Designing a minibinder against a bacterial DUF402 domain-containing protein

The target is a DUF402 domain-containing protein from bacteria.

Target sequence: MKYFEIVEAPEHKYAPRVKNWYGKIDVRDICIKKYPDLPKRELFVIESSEKTIFTDIILFPFLLLSPNVMDVIKMHHERCFYREVILLDQLNGKSELYYLPVFDETEKLLIRNREDLMQEEEVNLKKEIFWIRDSFKRHTIISLELAESLLWREITGLGIKEVKLYTN

Starting binder sequence: EKTFFDLLMEFAKKNGLSPLEALRLFRRFLRKKGKNEELKELRKSFKGGKVSDANNKRLIKAFEEFQKEYAKQ

Computed backbone of the complex, before any changes:
């Protein structure tokens, strides 16, 4: 089964920059255990310009998904927890709705470098989107099928890199 | 075995393009060449359905033609 990590895309150069997330949402609280404690809706002001692009996927300060992305995830029978996030663009006088998803996270899977291909274990998860924590970094992993669906729908801010997964 | 998606991703990486930019170029090529059947099969993926093996092979062939035309620019 092929898996991909969601990474920065070129259009993220123009992504809205969220301001003042400190004190509103702690990144460490974005997990299943603390999901009930996350605010159901939160407003963030953004730093913007005339070049700002509201991409469907935003990576900083944390993962934010447009309604279009959430619709694709639902088509793939992925239930996920999420909270609403409103990005307020004061400069251009508009606001945009995003979702802050909370996916399952595992420490039982690792990302293997390409040099270790000789004894590749088959990994076949029923999940099409999930988190892997490698040391101090969280990686968002999607299946080939979900990556294809997102791409064919022209989802913006979709940077993807193929990764090899193994159990350890 | 390589799929259409594999070819698209390899092309994007080789040419310093995002996957979305690469897809848009390929769609433009298909429209310019009047390949409406390939465009219809491309759109069927939006329904969450899989492209048939025969149509995947047609997309691969069309993409290889696109790569040749792109290399001439």
């Amino acid at each position: 089964m092929k898996y991909f990590e969601i990474v920065e895309a070129p259009e993220h150069k123009y992504a809205p920059r969220v301001k003042n997330w400190y004190g509103k949402i702690d990144v460490r609280d974005i997990c299943i255990k603390k999901y009930p404690d996350l605010p159901k809706r939160e407003l963030f002001v953004i730093e913007s310009s005339e070049k700002t692009i509201f991409t469907d996927i935003i990576l900083f300060p944390f993962l934010l998904l447009s309604p279009n992305v959430m619709d694709v995830i639902k088509m793939h029978h992925e239930r996920c927890f999420y909270r609403e996030v409103i990005l307020l663009d004061q400069l251009n006088g508009k606001s945009e709705l995003y979702y802050l998803p909370v996916f399952d996270e595992t420490e039982k899977l690792l990302i293997r470098n390409r040099e270790d291909l000789m004894q590749e274990e088959e990994v076949n998860l029923k999940k099409e989107i999930f988190w892997i924590r490698d040391s101090f970094k969280r990686h968002t992993i999607i299946s080939l099928e979900l990556a294809e669906s997102l791409l064919w729908r022209e989802i913006t801010g979709l940077g993807i890199k193929e990764v090899k997964l193994y159990t350890n | 075995e390589k799929t259409f998606f594999d070819l698209l991703m390899e092309f994007a990486k080789k040419n310093g393009l995002s996957p979305l930019e690469a897809l848009r170029l390929f769609r433009r090529f298909l429209r310019k060449k009047g390949k409406n059947e390939e465009l219809k099969e491309l759109r069927k993926s939006f329904k969450g359905g899989k492209v048939s093996d025969a149509n995947n092979k047609r997309l691969i062939k069309a993409f290889e033609e696109f790569q040749k035309e792109y290399a001439k620019q």

All structures and binding effects here are computed, and none comes from a laboratory measurement.

Trial 1. L20E puts an acid in the binder's helix 2, and F46T trades an aromatic ring in helix 3 for a small polar side chain. The reference, meaning the best design so far, is the starting sequence, which has no reliable placement on the target, so its contacts are unknown. The pair is predicted to weaken binding and is dropped. The variant has no reliable placement either, but lost hydrophobic surface is one possible cause.

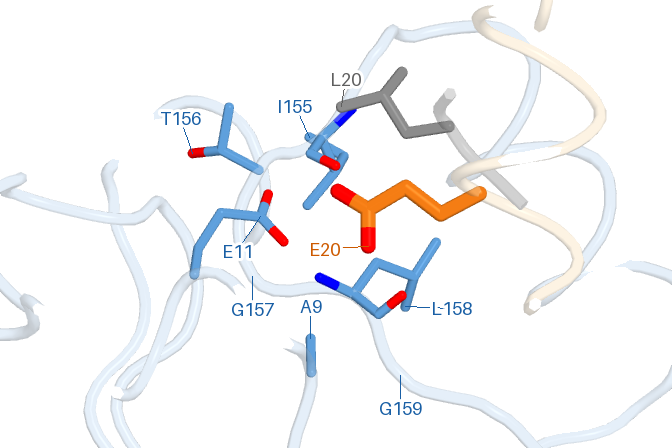
Binder L20E, with the old side chain gray, the new one orange, and target residues including E11, I155 and T156 blue. These views use one predicted model apiece and draw its polar contacts as dashes; some don't hold up in repeat predictions, and the text doesn't count them.

Trial 2. S45V swaps a helix 3 serine, whose partners are unknown, for a branched, nonpolar valine. Predicted binding is essentially unchanged, and the reference stays. The binder's position remains uncertain, so this extra hydrophobic surface does not seem enough to anchor it.

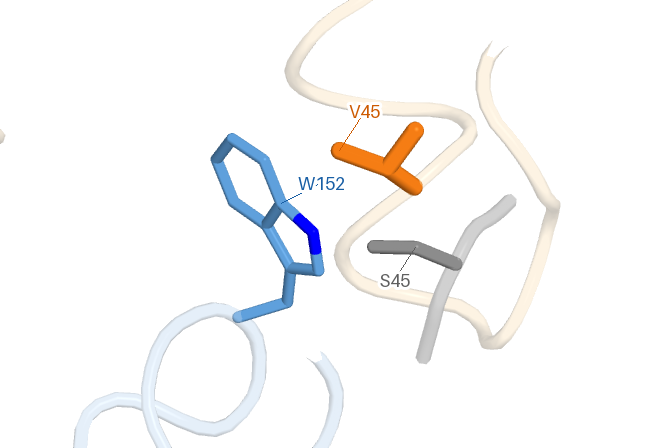
Binder S45V beside target W152.

Trial 3. F5I in helix 1 and F46A in helix 3 remove two aromatic rings, neither with established contacts. By the model, the variant is about as likely to bind as the reference, and it is not kept. With neither design docking convincingly, this says little about what the rings could contribute.

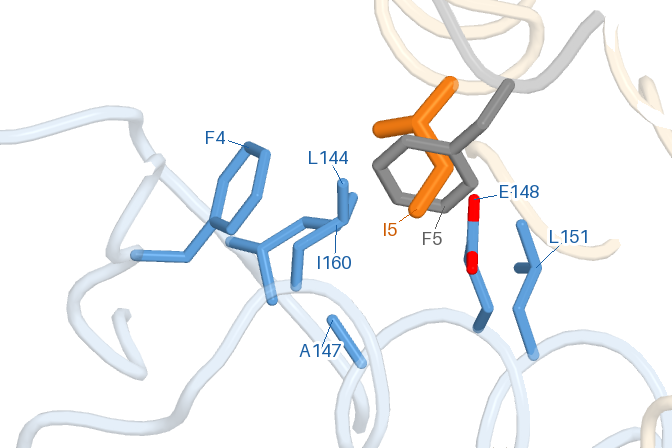
Binder F5I among target F4, L144, A147, E148, L151 and I160.

Trial 4. P19W puts a bulky ring in helix 2, and G48Q adds a polar side chain in helix 3. What the proline and glycine touch is unresolved. The replacements are predicted to impair binding and are discarded. No dependable contacts emerge, though replacing proline and glycine could alter the local backbone shape.

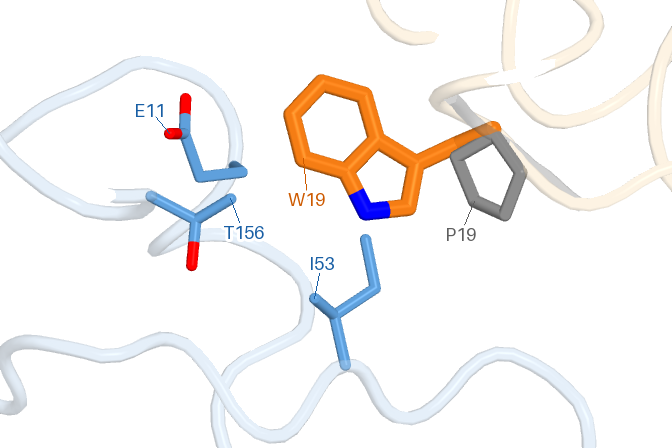
Binder P19W with target E11, I53 and T156, the old binder overlaid on the new pose.

Trial 5. F5N makes a helix 1 position polar, while R27K keeps a positive charge in helix 2. Neither original residue has a known partner. Predicted binding is weaker, so the reference stands. The pose is still uncertain, and either the lost hydrophobic ring or the lost guanidinium group could be responsible.

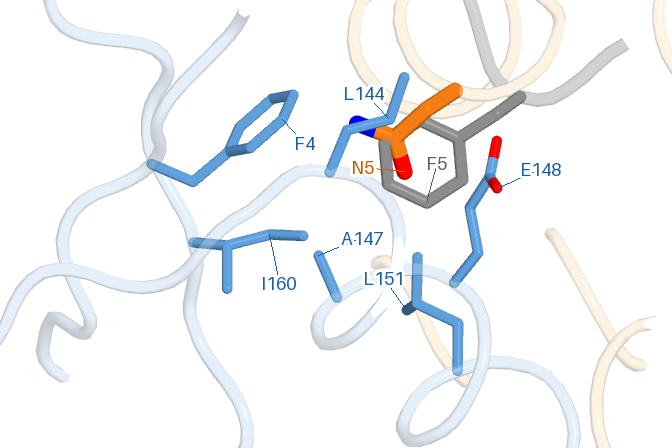
Binder F5N with target residues including F4, L144, L151 and I160.

Trial 6. K47R exchanges a helix 3 lysine, with no assignable contacts, for arginine. The model sees no real change in binding, and lysine stays. That is plausible for a swap that preserves charge, although there is no settled interface to inspect.

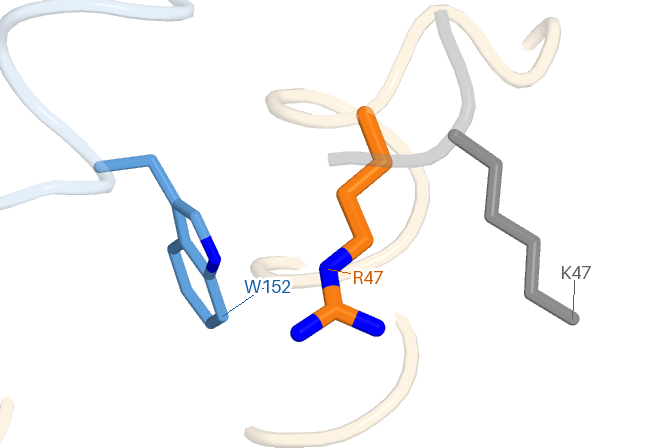
Binder K47R and target W152, with the old binder superimposed on the new pose.

Trial 7. L42M replaces a helix 3 leucine, whose target contacts are unresolved, with the more flexible methionine. Predicted binding holds level, and the replacement is left out. The complex remains ill-defined, and the two similarly sized nonpolar residues may simply be interchangeable here.

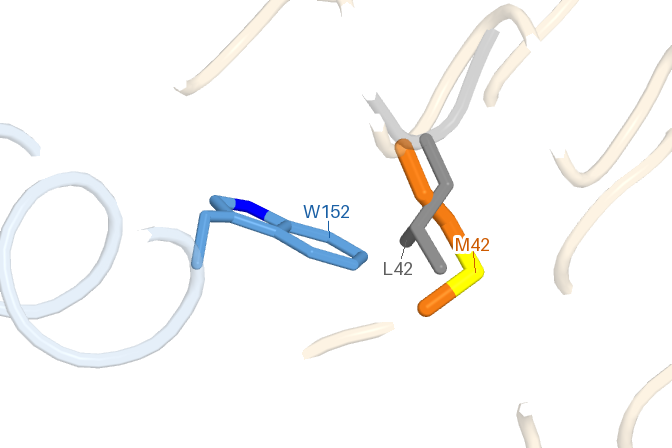
Binder L42M shown with target W152.

Trial 8. L8F enlarges a hydrophobic residue in helix 1, alongside G48Q in helix 3. The old residues have no established partners. This variant is less likely to bind, by the model, and is set aside. It offers no trustworthy contacts. G48Q also features in the loss in trial 4, which makes it a suspect, but neither trial isolates it.

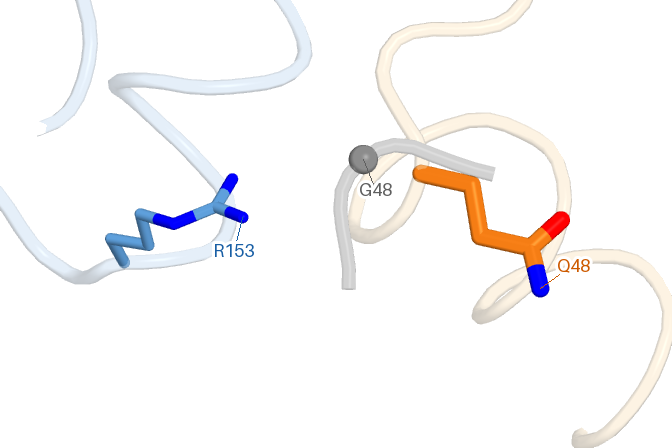
Binder G48Q beside target R153.

Trial 9. L20Y and L23Q replace two helix 2 leucines, both of unknown contacts, with a larger aromatic residue and a polar amide. Together they are predicted to diminish binding, so both leucines stay. Placement is again unreliable, but this and trial 1 are consistent with a preference for aliphatic side chains on this part of the helix.

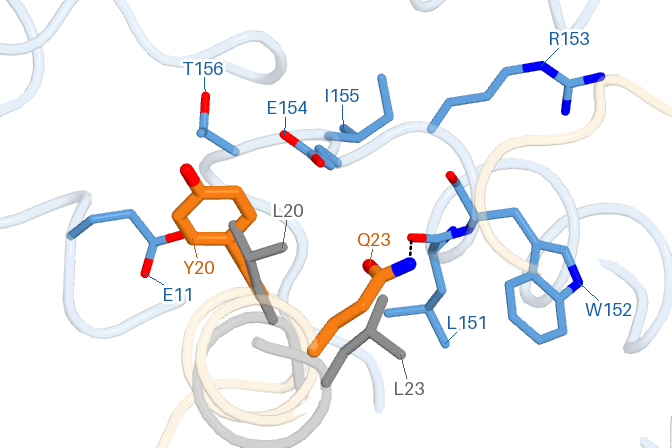
Binder L20Y and L23Q with target E11 and the stretch from L151 to T156.

Trial 10. S45M puts a long nonpolar side chain in place of the helix 3 serine, which has no defined partner. Predicted binding is about the same, and the reference is retained. Like valine in trial 2, methionine does not settle the starting design onto the target.

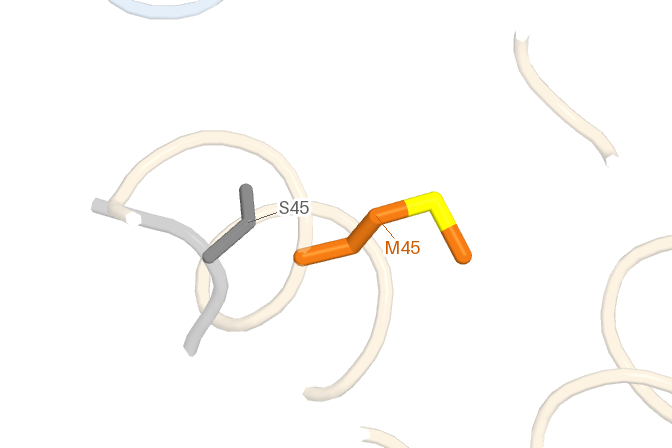
Binder S45M, with the old binder overlaid on the new pose and no target residue near enough to draw.

Trial 11. F46M replaces the helix 3 ring with a flexible thioether, and Q67A trims a glutamine in helix 4. Contacts for the originals are undetermined. The pair is predicted neither to strengthen nor to weaken binding appreciably, and is not adopted. There is no clear interface to explain why.

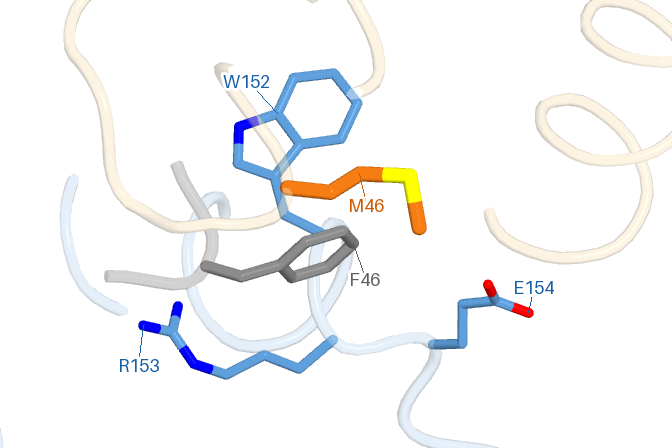
Binder F46M with target W152, R153 and E154.

Trial 12. F46M now comes with V51P, which restricts the loop after helix 3. Neither old residue can be assigned a target neighbour. The likelihood of binding hardly moves in the model, so the reference stays. Whatever stiffness proline adds, the binder's placement is still unsettled.

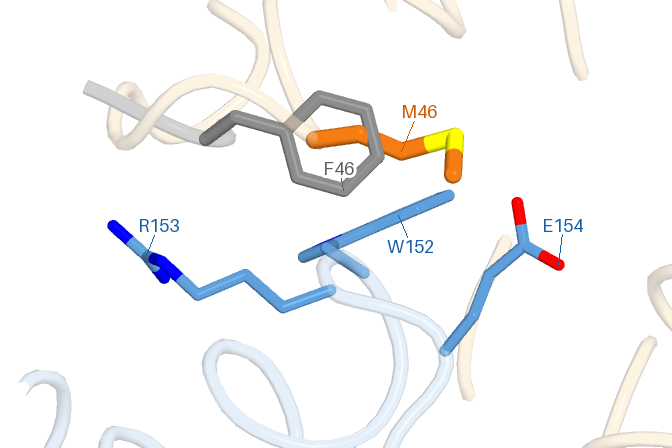
Binder F46M alongside the target stretch from W152 to E154.

Trial 13. K14E reverses a charge in helix 1 and accompanies S45V in helix 3, both at positions without known contacts. Predicted binding is comparable to the reference, and neither replacement is kept. No firm pose appears. Since S45V alone is also neutral in trial 2, the charge reversal seems to matter little in this background.

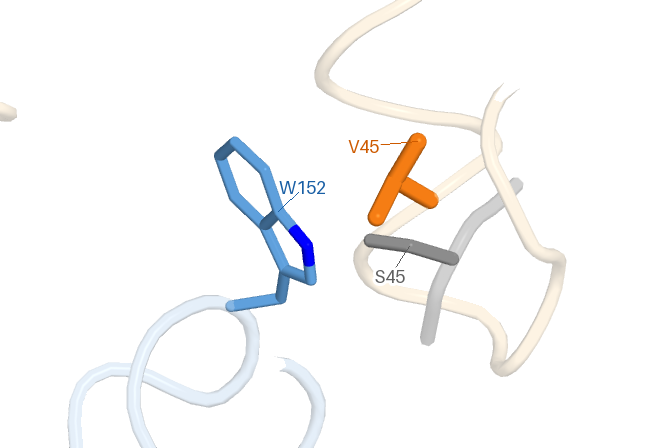
Binder S45V shown with target W152.

Trial 14. L8I moves a side-chain branch closer to the helix 1 backbone, together with F46M in helix 3. The old leucine and phenylalanine have no established contacts. The pair is predicted to improve binding and becomes the reference. The binder now has a defined pose, with I8 resting against target L151 and W152, and M46 against target W152 and E154. Two helices thus meet at one tryptophan, whose broad ring suits nonpolar partners. F46M brings no gain in trials 11 and 12, which points to L8I or the combination, but L8I is not tested alone.

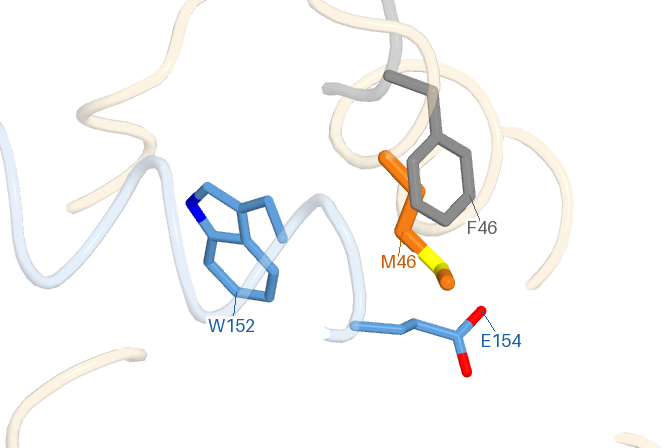
Binder F46M with target W152 and E154, the old binder superimposed on the new pose.

Trial 15. K13N removes a positive charge from helix 1, and L30I reshapes a hydrophobic side chain in helix 2. Neither old residue touches the target consistently. Predicted binding is stronger, and both replacements join the reference. N13 and I30 also lack lasting target contacts, so the interface does not explain the gain. An indirect effect on helix packing or overall charge is possible.

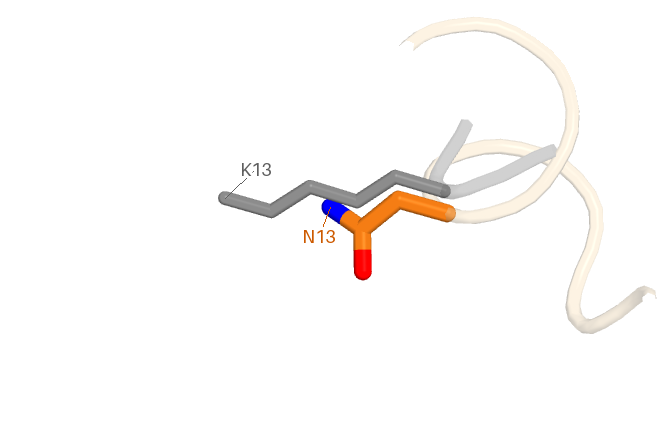
Binder K13N, with no target residue close enough to show.

Trial 16. L20D and R27H both alter helix 2. In the reference, L20 lies against target E154 and T156, while R27 forms a salt bridge with target E154. The replacements are predicted to weaken binding sharply and are rejected. The defined pose is lost. Aspartate probably brings a repelling charge near target E154 while removing nonpolar packing, and the shorter, mostly neutral histidine is unlikely to sustain the salt bridge. Their shares of the loss cannot be separated.

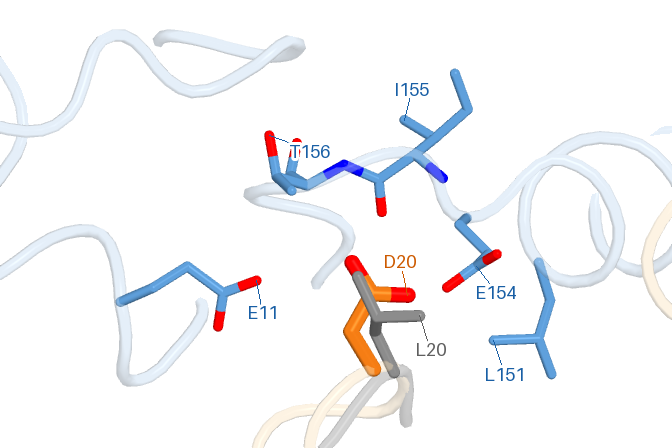
Binder L20D with target E11, L151, E154, I155 and T156, the variant overlaid on the earlier design's pose.

Trial 17. S18V changes the loop serine that sits against target P10, and M46Y changes the helix 3 methionine that contacts target W152 and E154. By the model, this variant is far less likely to bind, so the reference is kept. The binder can no longer be placed reliably. A rigid tyrosine ring may not fit where methionine can bend, or valine may disturb the turn into helix 2, since serine often caps the start of a helix.

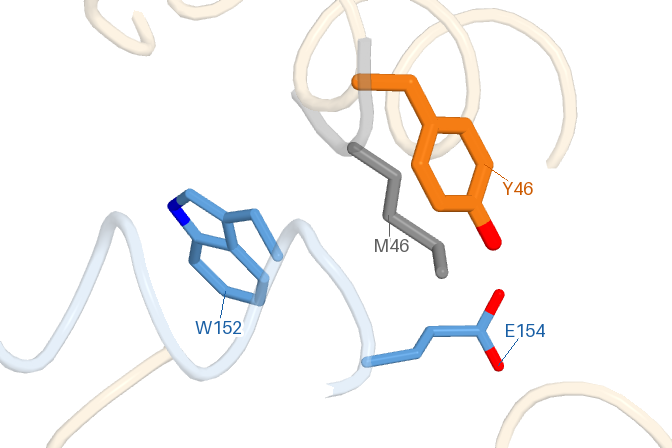
Binder M46Y with target W152 and E154, the variant superimposed on the earlier design's pose.

Trial 18. S45V replaces the helix 3 serine, which in the current reference only grazes target W152. This single replacement is predicted to boost binding greatly and is carried forward. V45 now sits against the tryptophan, probably covering ring surface that the small, polar serine leaves exposed. The same replacement makes no difference in trials 2 and 13, which suggests that it pays off only once the rest of the binder holds it in position.

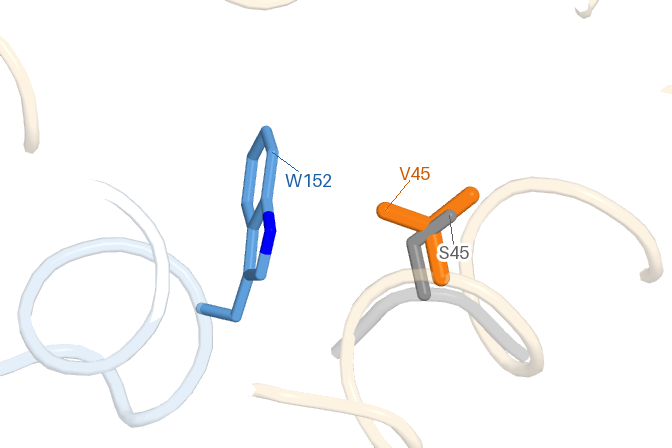
Binder S45V next to target W152.

The best design overall is the one from trial 18, carrying L8I, K13N, L30I, S45V and F46M. Its predicted binding is far stronger than that of the start, and its interface is modelled with confidence.

Final binder sequence: EKTFFDLIMEFANKNGLSPLEALRLFRRFIRKKGKNEELKELRKVMKGGKVSDANNKRLIKAFEEFQKEYAKQ

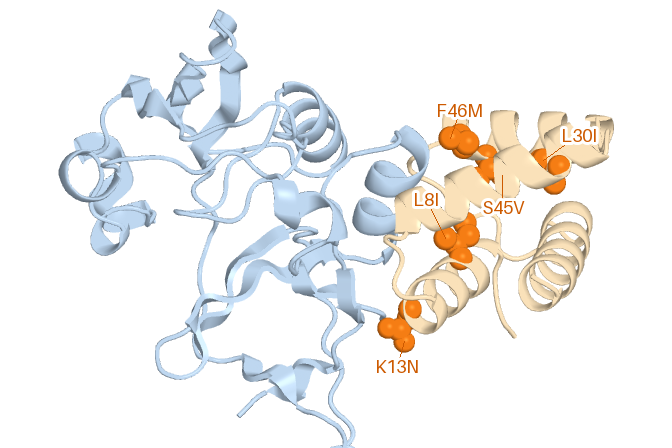
The whole final complex, with the target pale blue, the binder pale orange, and side chains that differ from the start as orange spheres.

The predictions favor a binder that surrounds target W152 and neighbouring L151 with nonpolar side chains from three helices. Binder F4, F5, I8, L23, V45 and M46 all reach the tryptophan, and binder F5, I8, P19 and L23 cover the leucine. Binder F5 also spreads across target F4, L144, A147 and E148, while binder M9 meets target I160. The favored combination has isoleucine at 8, a flexible methionine at 46 and a compact valine at 45, though only the valine's benefit is shown by a single replacement.

Around that patch, the modelled interface relies on complementary charges and hydrogen bonds. Binder R24 and R27 form salt bridges with target E154, and binder L20 lies against target E154 and T156. Binder D6 pairs with target K2. In the binder's loops, S18 rests on target P10, G49 makes a backbone hydrogen bond to target S149, and S52 hydrogen-bonds to target E148. Binder E21 sits near the like-charged target E11, a possible weakness that remains untested.

The predictions argue against an acid at binder position 20, polar replacements for F5 or L23, giving up R27, and introducing G48Q or the S18V and M46Y pair. Each of these warnings comes from paired replacements, so individual blame is uncertain. They also favor retrying a neutral replacement once the binder has a defined pose, because a small hydrophobic addition near target W152 can then matter a great deal.